Scientist: A glutamate on a loop of the target, a DUF2384 domain-containing protein from Pseudomonas, is ringed by hydrogen-bonding residues of a nanobody binder.

The target sequence: MDSKQNHGQESMAVELIQRQAELVFGNKAKADHWLSQPTVEAGDCSRLQMAHSRVGYEAVKAELDRLGHGFAC

The starting nanobody: QLQLVESGGGLVQAGGSLRLSCTASGSTNYMGWFRQGPGKEREFVAVISWSTGRAYYVDSVKGRFTISRDNAKNTLYLQMNSLKSEDTAVYYCAAYRFTGGRQLEYWGKGTRVTVSS

Predicted complex (target, then binder):
């Protein structure tokens, strides 16, 4: 519990990704499922796990931007 | 410990081109470029999936910059065309790696790009 405040910026980034996925998929359960699935590209890491890093966050955000805009990225 | 070494920065006239390189000492899952202009926060430029080669860009560089990789050389590239003064920054290579149940992120020391008008 005490270390959560030391990760405030990472928690905000992950929350932003979660909210964006909910908007893209229109359903929290679908968004959470998609974010939690292992992906081969990330070494079987989930997209939610990836979002804890700067590089991974940008990759996930860009994927969601593309899905939400129908290839308008 | 993964090492990332950038090269290719320099002084170039607006409208010109430069190619940046970044050599990684081991495998990665994603690699990308970030940049930091004078007095600004470090910002995202581009990222590429190492396995698929799929690339993503910040809007301000789309159509001008191309990220690519050479798997055999563990080398990431950024081809920068039609350079503008606002592209002046230190460019950092970054890598994301997931192995042994841990996500790891690495950064290079940066290479300076100066675009003169």
């Amino acid at each position: 519990m005490d270390s959560k405040q030391n990760h405030g910026q990472e928690s905000m980034a992950v929350e932003l990704i979660q909210r964006q996925a909910e908007l893209v998929f229109g359903n929290k359960a679908k968004a959470d499922h998609w974010l939690s699935q292992p992906t081969v590209e990330a070494g079987d890491c989930s997209r939610l796990q990836m979002a804890h890093s700067r590089v991974g966050y940008e990759a996930v955000k860009a994927e969601l931007d593309r899905l939400g805009h129908g290839f308008a990225c | 410990q993964l090492q990332l070494v950038e090269s290719g920065g320099g002084l170039v006239q607006a409208g010109g081109s430069l190619r940046l390189s970044c050599t990684a000492s081991g495998s990665t899952n994603y690699m990308g470029w970030f940049r930091q202009g004078p007095g600004k926060e470090r910002e995202f430029v581009a990222v590429i999936s190492w396995s698929t080669g799929r690339a993503y860009y910040v809007d301000s560089v789309k159509g001008r910059f191309t990220i690519s990789r050479d798997n055999a050389k563990n080398t990431l590239y950024l081809q920068m065309n039609s350079l503008k003064s606002e592209d002046t920054a230190v460019y950092y290579c970054a890598a994301y790696r997931f192995t042994g149940g841990r996500q790891l992120e690495y950064w290079g020391k940066g290479t300076r790009v100066t675009v003169s008008s």

Colleague: That is target E41, beside a largely helical surface. Every structure and outcome here is computed, not measured. Numbering is sequential along each chain, with no antibody scheme.

Scientist: The first step is Y30K. Binder Y30 hydrogen-bonds to target E41 and touches A42, M50 and A59. Is binding increased, decreased or unchanged?

Colleague: Greatly decreased, by prediction, so the starting design remains the incumbent. No reliable pose emerges. Lysine could pair with glutamate, but probably cannot replace the ring's broad packing.

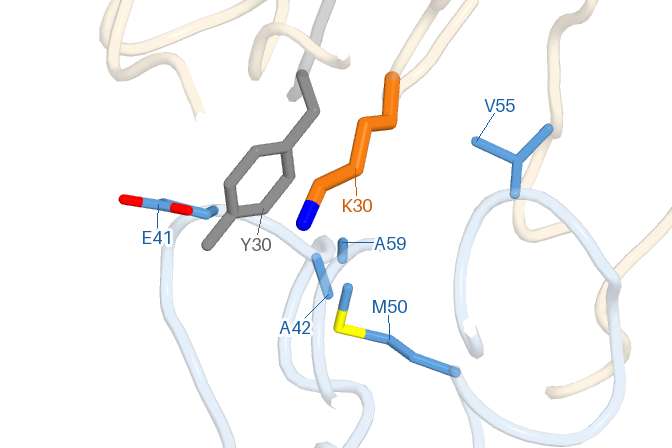
Y30K, with the old side chain gray, the new one orange, and target E41, A42, M50, V55 and A59 blue. Dashes in these pictures mark polar contacts in a single prediction; only those that persist from model to model count as bonds in the text.

Scientist: Binder T52 hydrogen-bonds to target E41, and binder Q103 to the backbone of target Q49. How does T52D+Q103F stack up against the incumbent?

Colleague: Far behind on predicted binding, with no dependable placement. Aspartate may repel E41, or phenylalanine may fit poorly; this step cannot separate the two.

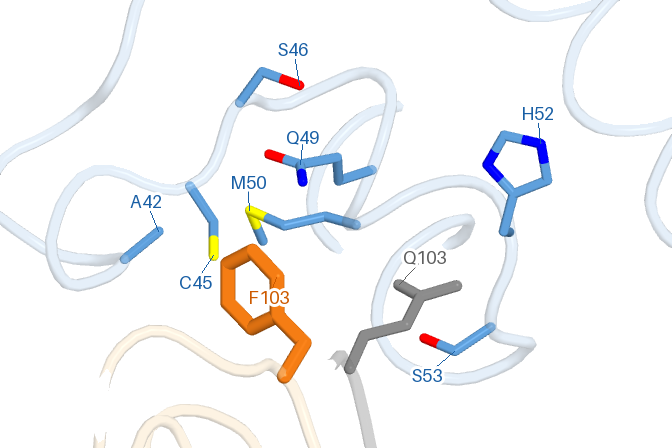
Q103F near target C45, Q49, M50, H52 and S53.

Scientist: Binder E105 lies against target S53, R54 and V55, hydrogen-bonding to the backbone of the latter two. How does E105V compare in affinity?

Colleague: It is predicted to fall short, and its pose is uncertain. Valine's side chain cannot accept those hydrogen bonds, which is the likely cost.

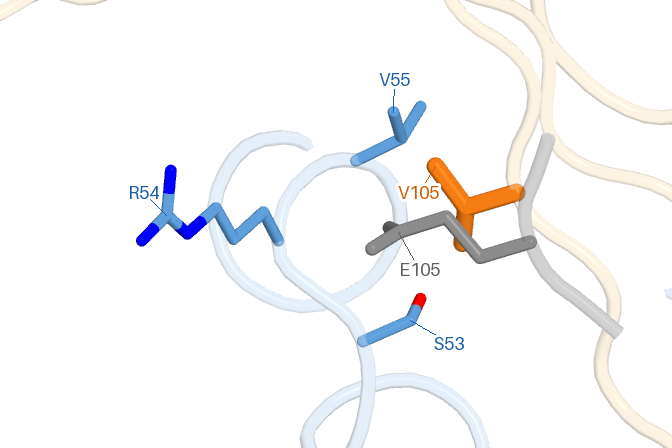
E105V beside target S53, R54 and V55.

Scientist: Binder N29 hydrogen-bonds to the backbone of target E41 and touches A42. Does N29Q raise, lower or preserve binding?

Colleague: It raises predicted binding and becomes the incumbent. Q29 rests on target A42 and G43, while binder S49 gains packing with target E41, and binder F98 with target D44. Binder positions 29 and 30 both lose their hydrogen bonds to E41, so broader packing along the loop seems to outweigh them.

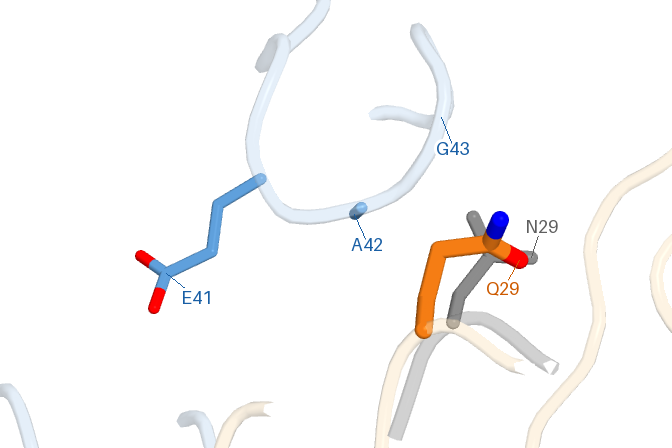
N29Q beside target E41, A42 and G43.

Scientist: How does T52D alone change binding, given that the threonine both touches and hydrogen-bonds to target E41?

Colleague: It erodes modelled binding. D52 makes no lasting contact, binder S49 loses its hydrogen bond to E41, and binder Q29 and Y30 lose some loop packing. Repulsion between neighboring carboxylates is a plausible cause.

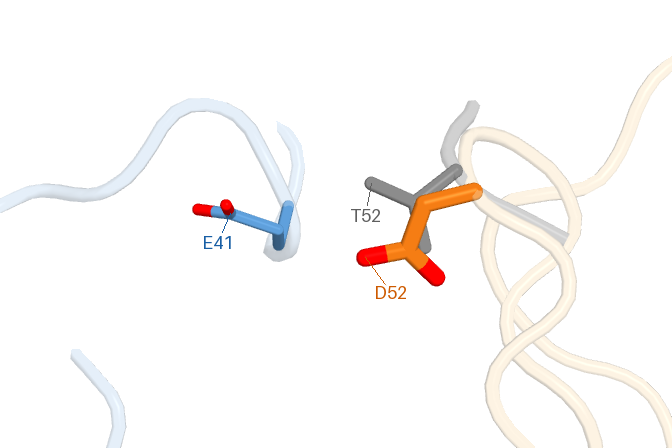
T52D with target E41.

Scientist: The binder's own R54 sits near target R66, another positive charge. How would you classify R54A?

Colleague: Predicted binding is decreased. A54 has no stable contact, and the backbone hydrogen bond from binder R42 to target R54 disappears. Removing a like charge might have been expected to help, so the local contacts don't explain this.

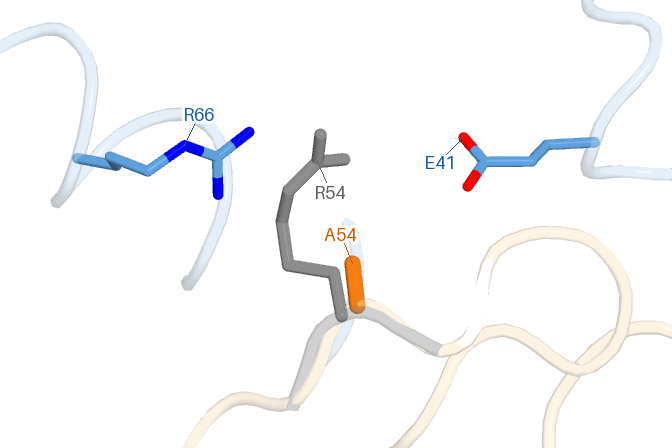
Binder R54A with target E41 and R66.

Scientist: Binder Y96 touches target M50, S53 and V55, and binder E105 holds the backbone of target R54 and V55. Where does Y96T+E105Q stand?

Colleague: Roughly level in the prediction, so neither mutation is kept. Q105 retains both hydrogen bonds, suggesting they need no negative charge. T96 reaches only V55, and binder Q29 leaves the loop. Binder F98 may compensate by picking up target A42 and M50, as may binder Y30's restored bond to E41.

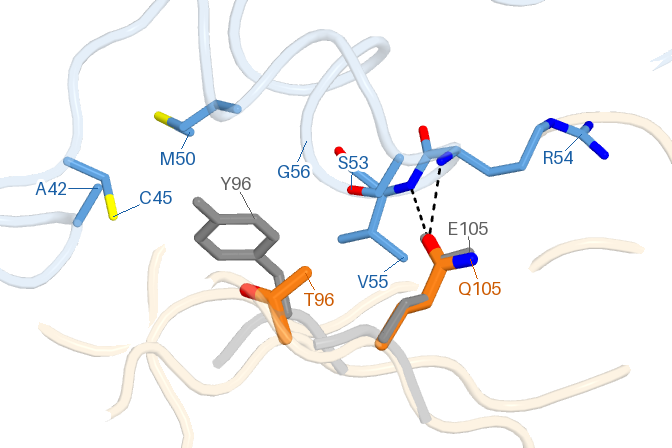
Y96T+E105Q among target M50, S53, R54 and V55.

Scientist: Binder V47 only grazes target V55, E58 and A59, while binder Q103 bonds to the backbone of target Q49. How does V47I+Q103I compare in affinity?

Colleague: It is predicted to outperform the incumbent, and both mutations carry forward. I47 settles against all three neighbors, and I103 against target C45, Q49 and M50. Binder Y96 adds contacts with target A42 and G56, including a hydrogen bond to the A42 backbone. Fuller nonpolar packing probably helps, though neither mutation can take the credit alone.

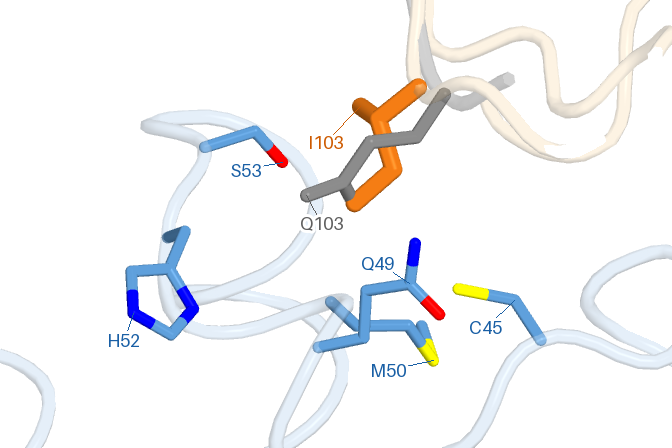
Q103I near target C45, Q49 and M50.

Scientist: Binder T99 has no consistent contact with the target. Does T99V raise, lower or preserve binding?

Colleague: It preserves computed binding, and the incumbent stays. Valine makes no regular contact either, so the hydroxyl presumably matters little.

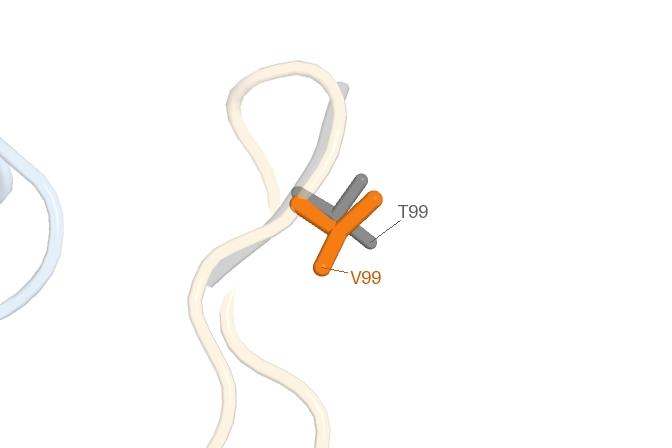
T99V, with no target residue close enough to draw.

Scientist: Binder I47 now sits against target V55, E58 and A59. What does I47L do to binding?

Colleague: It leaves predicted binding about as is, and isoleucine stays. Leucine touches only A59, and binder R54 loses its packing with target R66. Those lost contacts appear dispensable here.

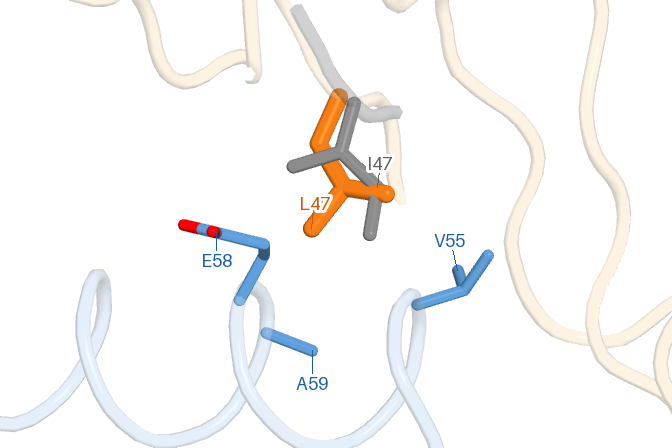
I47L beside target V55, E58 and A59.

Scientist: Binder Y96 bonds to the backbone of target A42 and touches A42, M50, V55 and G56. Classify the effect of Y96F.

Colleague: Increased binding is predicted, making this the incumbent. F96 keeps M50, V55 and G56 and trades A42 for C45, while binder I103 loses target M50. This largely nonpolar patch may suit a plain ring, since burying a hydroxyl can cost more than its hydrogen bond returns.

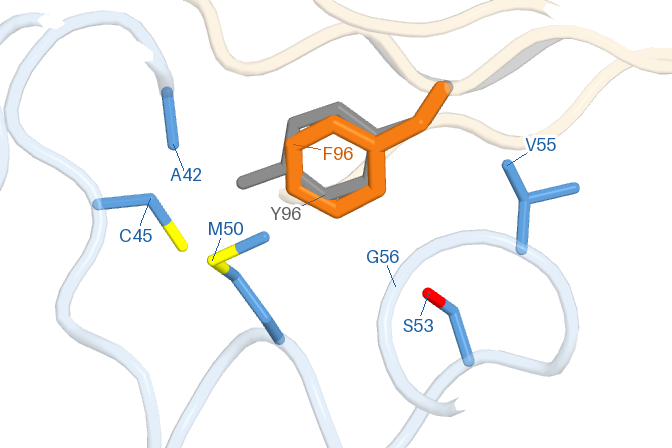
Y96F among target A42, C45, M50, V55 and G56.

Scientist: With that ring against target C45, M50, V55 and G56, how does F96S stack up?

Colleague: Far behind, as modelled. Serine reaches only V55, and binder I47 loses its own V55 contact. Lost nonpolar packing is the likely reason. Threonine was tolerated here, but alongside E105Q and in an earlier design; binder F98 gains the same contacts in both cases, so that doesn't explain the difference.

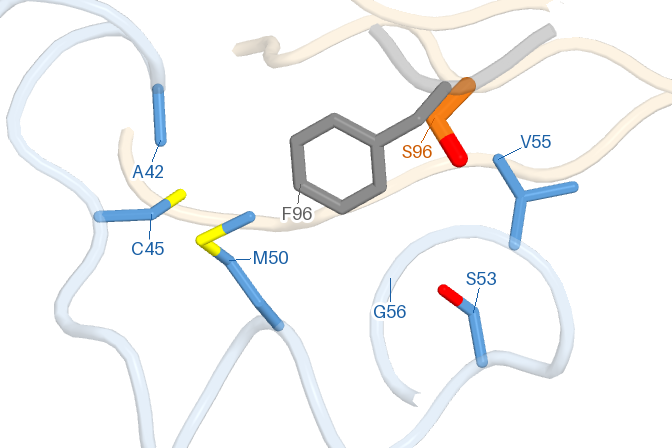
F96S among target C45, M50, V55 and G56.

Scientist: Binder E105 still hydrogen-bonds to the backbone of target R54 and V55. How does the affinity of E105H compare?

Colleague: Its computed affinity falls far short. Histidine touches only target S53, and both bonds are gone. Its ring probably cannot place an acceptor where glutamate or glutamine can.

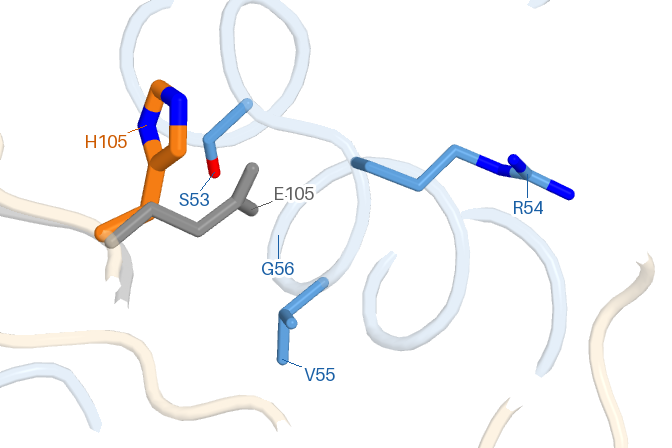
E105H beside target S53, R54, V55 and G56.

Scientist: Binder Q29 touches target A42 and G43, and binder T52 bonds to target E41. Does Q29N+T52G raise, lower or preserve binding?

Colleague: It lowers predicted binding. N29 keeps only A42 and G52 merely brushes E41, though binder Y56 gains target E63. Thinner packing on the loop would fit the N29Q result, but each mutation's share is unknown.

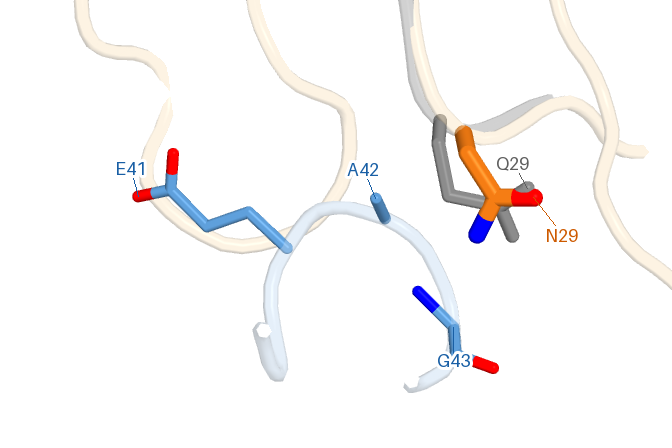
Q29N beside target E41, A42 and G43.

Scientist: E105T replaces the glutamate lying along target S53, R54 and V55. How does it change binding?

Colleague: It sharply erodes predicted binding, and no trustworthy pose results. Threonine is polar, but probably too short to make the same backbone bonds.

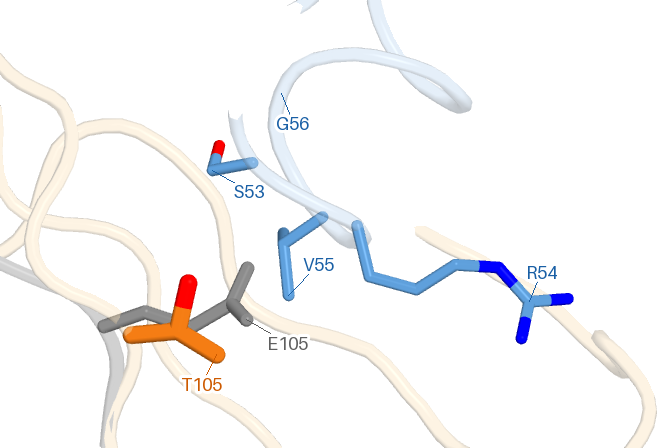
E105T laid onto the earlier design's pose, with target S53, R54, V55 and G56.

Scientist: F96G removes the binder ring that meets target C45, M50, V55 and G56. Is binding increased, decreased or unchanged?

Colleague: Greatly decreased in the prediction. The pose is unresolved, but glycine presumably leaves that patch uncovered, much as serine does.

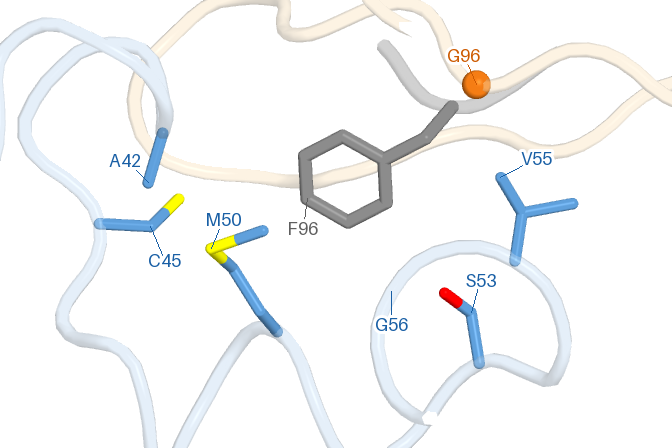
F96G among target C45, M50, V55 and G56.

Scientist: Binder T52 offers target E41 both packing and a hydrogen bond. How does T52I stand against the incumbent?

Colleague: Roughly level on expected binding, so threonine stays. Isoleucine keeps the packing without the bond. Together with the aspartate and glycine variants, this suggests that an uncharged side chain touching E41 is enough.

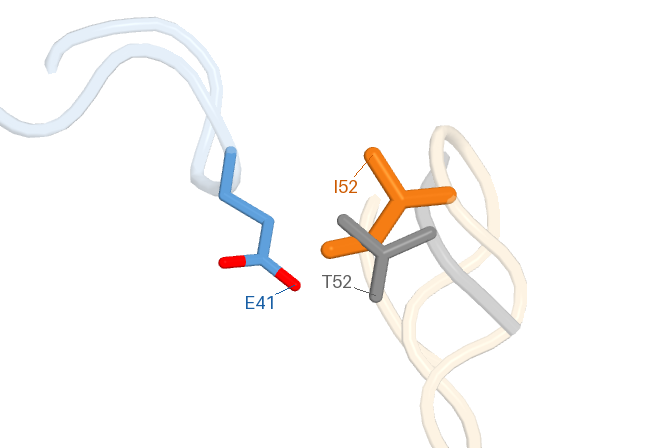
T52I with target E41.

Scientist: Binder R54 touches target R66 despite their like charges, and binder A94 just skims target V55. How does R54G+A94G compare in affinity?

Colleague: It is predicted to match the incumbent closely and is not adopted. G54 has no persistent contact, and G94 still skims V55. Binder Y56 gains target R66 and binder W107 gains V55, perhaps compensating. So despite the R54A result, arginine is not always needed there.

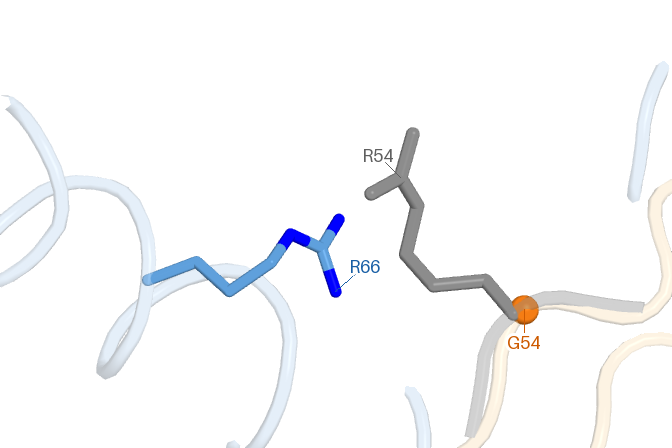
Binder R54G with target R66.

Scientist: Binder I47 contacts target V55, E58 and A59, and binder S49 hydrogen-bonds to target E41. Does I47W+S49T raise, lower or preserve binding?

Colleague: It lowers modelled binding greatly. W47 keeps V55 and A59 but loses E58. T49 touches E41 without bonding, and binder T52 loses its E41 bond too. Either tryptophan's bulk or threonine's extra methyl could be disturbing that network.

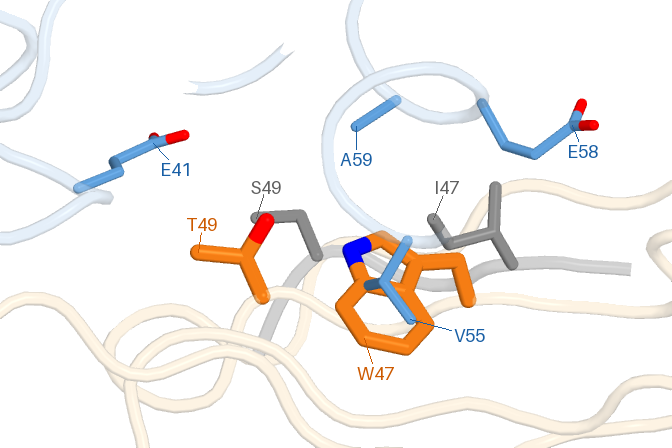
I47W+S49T with target E41, V55, E58 and A59.

Scientist: Which design is best overall?

Colleague: The one carrying N29Q+V47I+Y96F+Q103I. Its predicted binding is far better than the starting design's, and its interface is modelled with confidence.

Its sequence: QLQLVESGGGLVQAGGSLRLSCTASGSTQYMGWFRQGPGKEREFVAIISWSTGRAYYVDSVKGRFTISRDNAKNTLYLQMNSLKSEDTAVYYCAAFRFTGGRILEYWGKGTRVTVSS

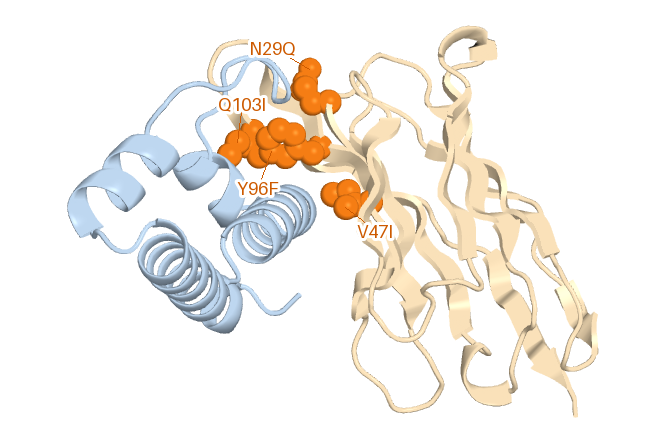
The whole final complex, target pale blue and binder pale orange, with side chains that differ from the start as orange spheres.

Scientist: What does this target want from a binder?

Colleague: The predictions favor nonpolar packing flanked by well-placed polar groups. Phenylalanine at binder 96 covers target C45, M50, V55 and G56. Isoleucines at binder 47 and 103, favored as a pair, extend that packing, and leucine is tolerated at 47. Binder 105 appears to need a long hydrogen-bond acceptor for the backbone of target R54 and V55: glutamate, or possibly glutamine.

Around the target's E41 loop, they favor glutamine at binder 29, tyrosine at 30, serine at 49, and threonine or isoleucine at 52. They disfavor lysine at 30, aspartate at 52, alanine at 54, serine or glycine at 96, valine, threonine or histidine at 105, and the combination I47W+S49T.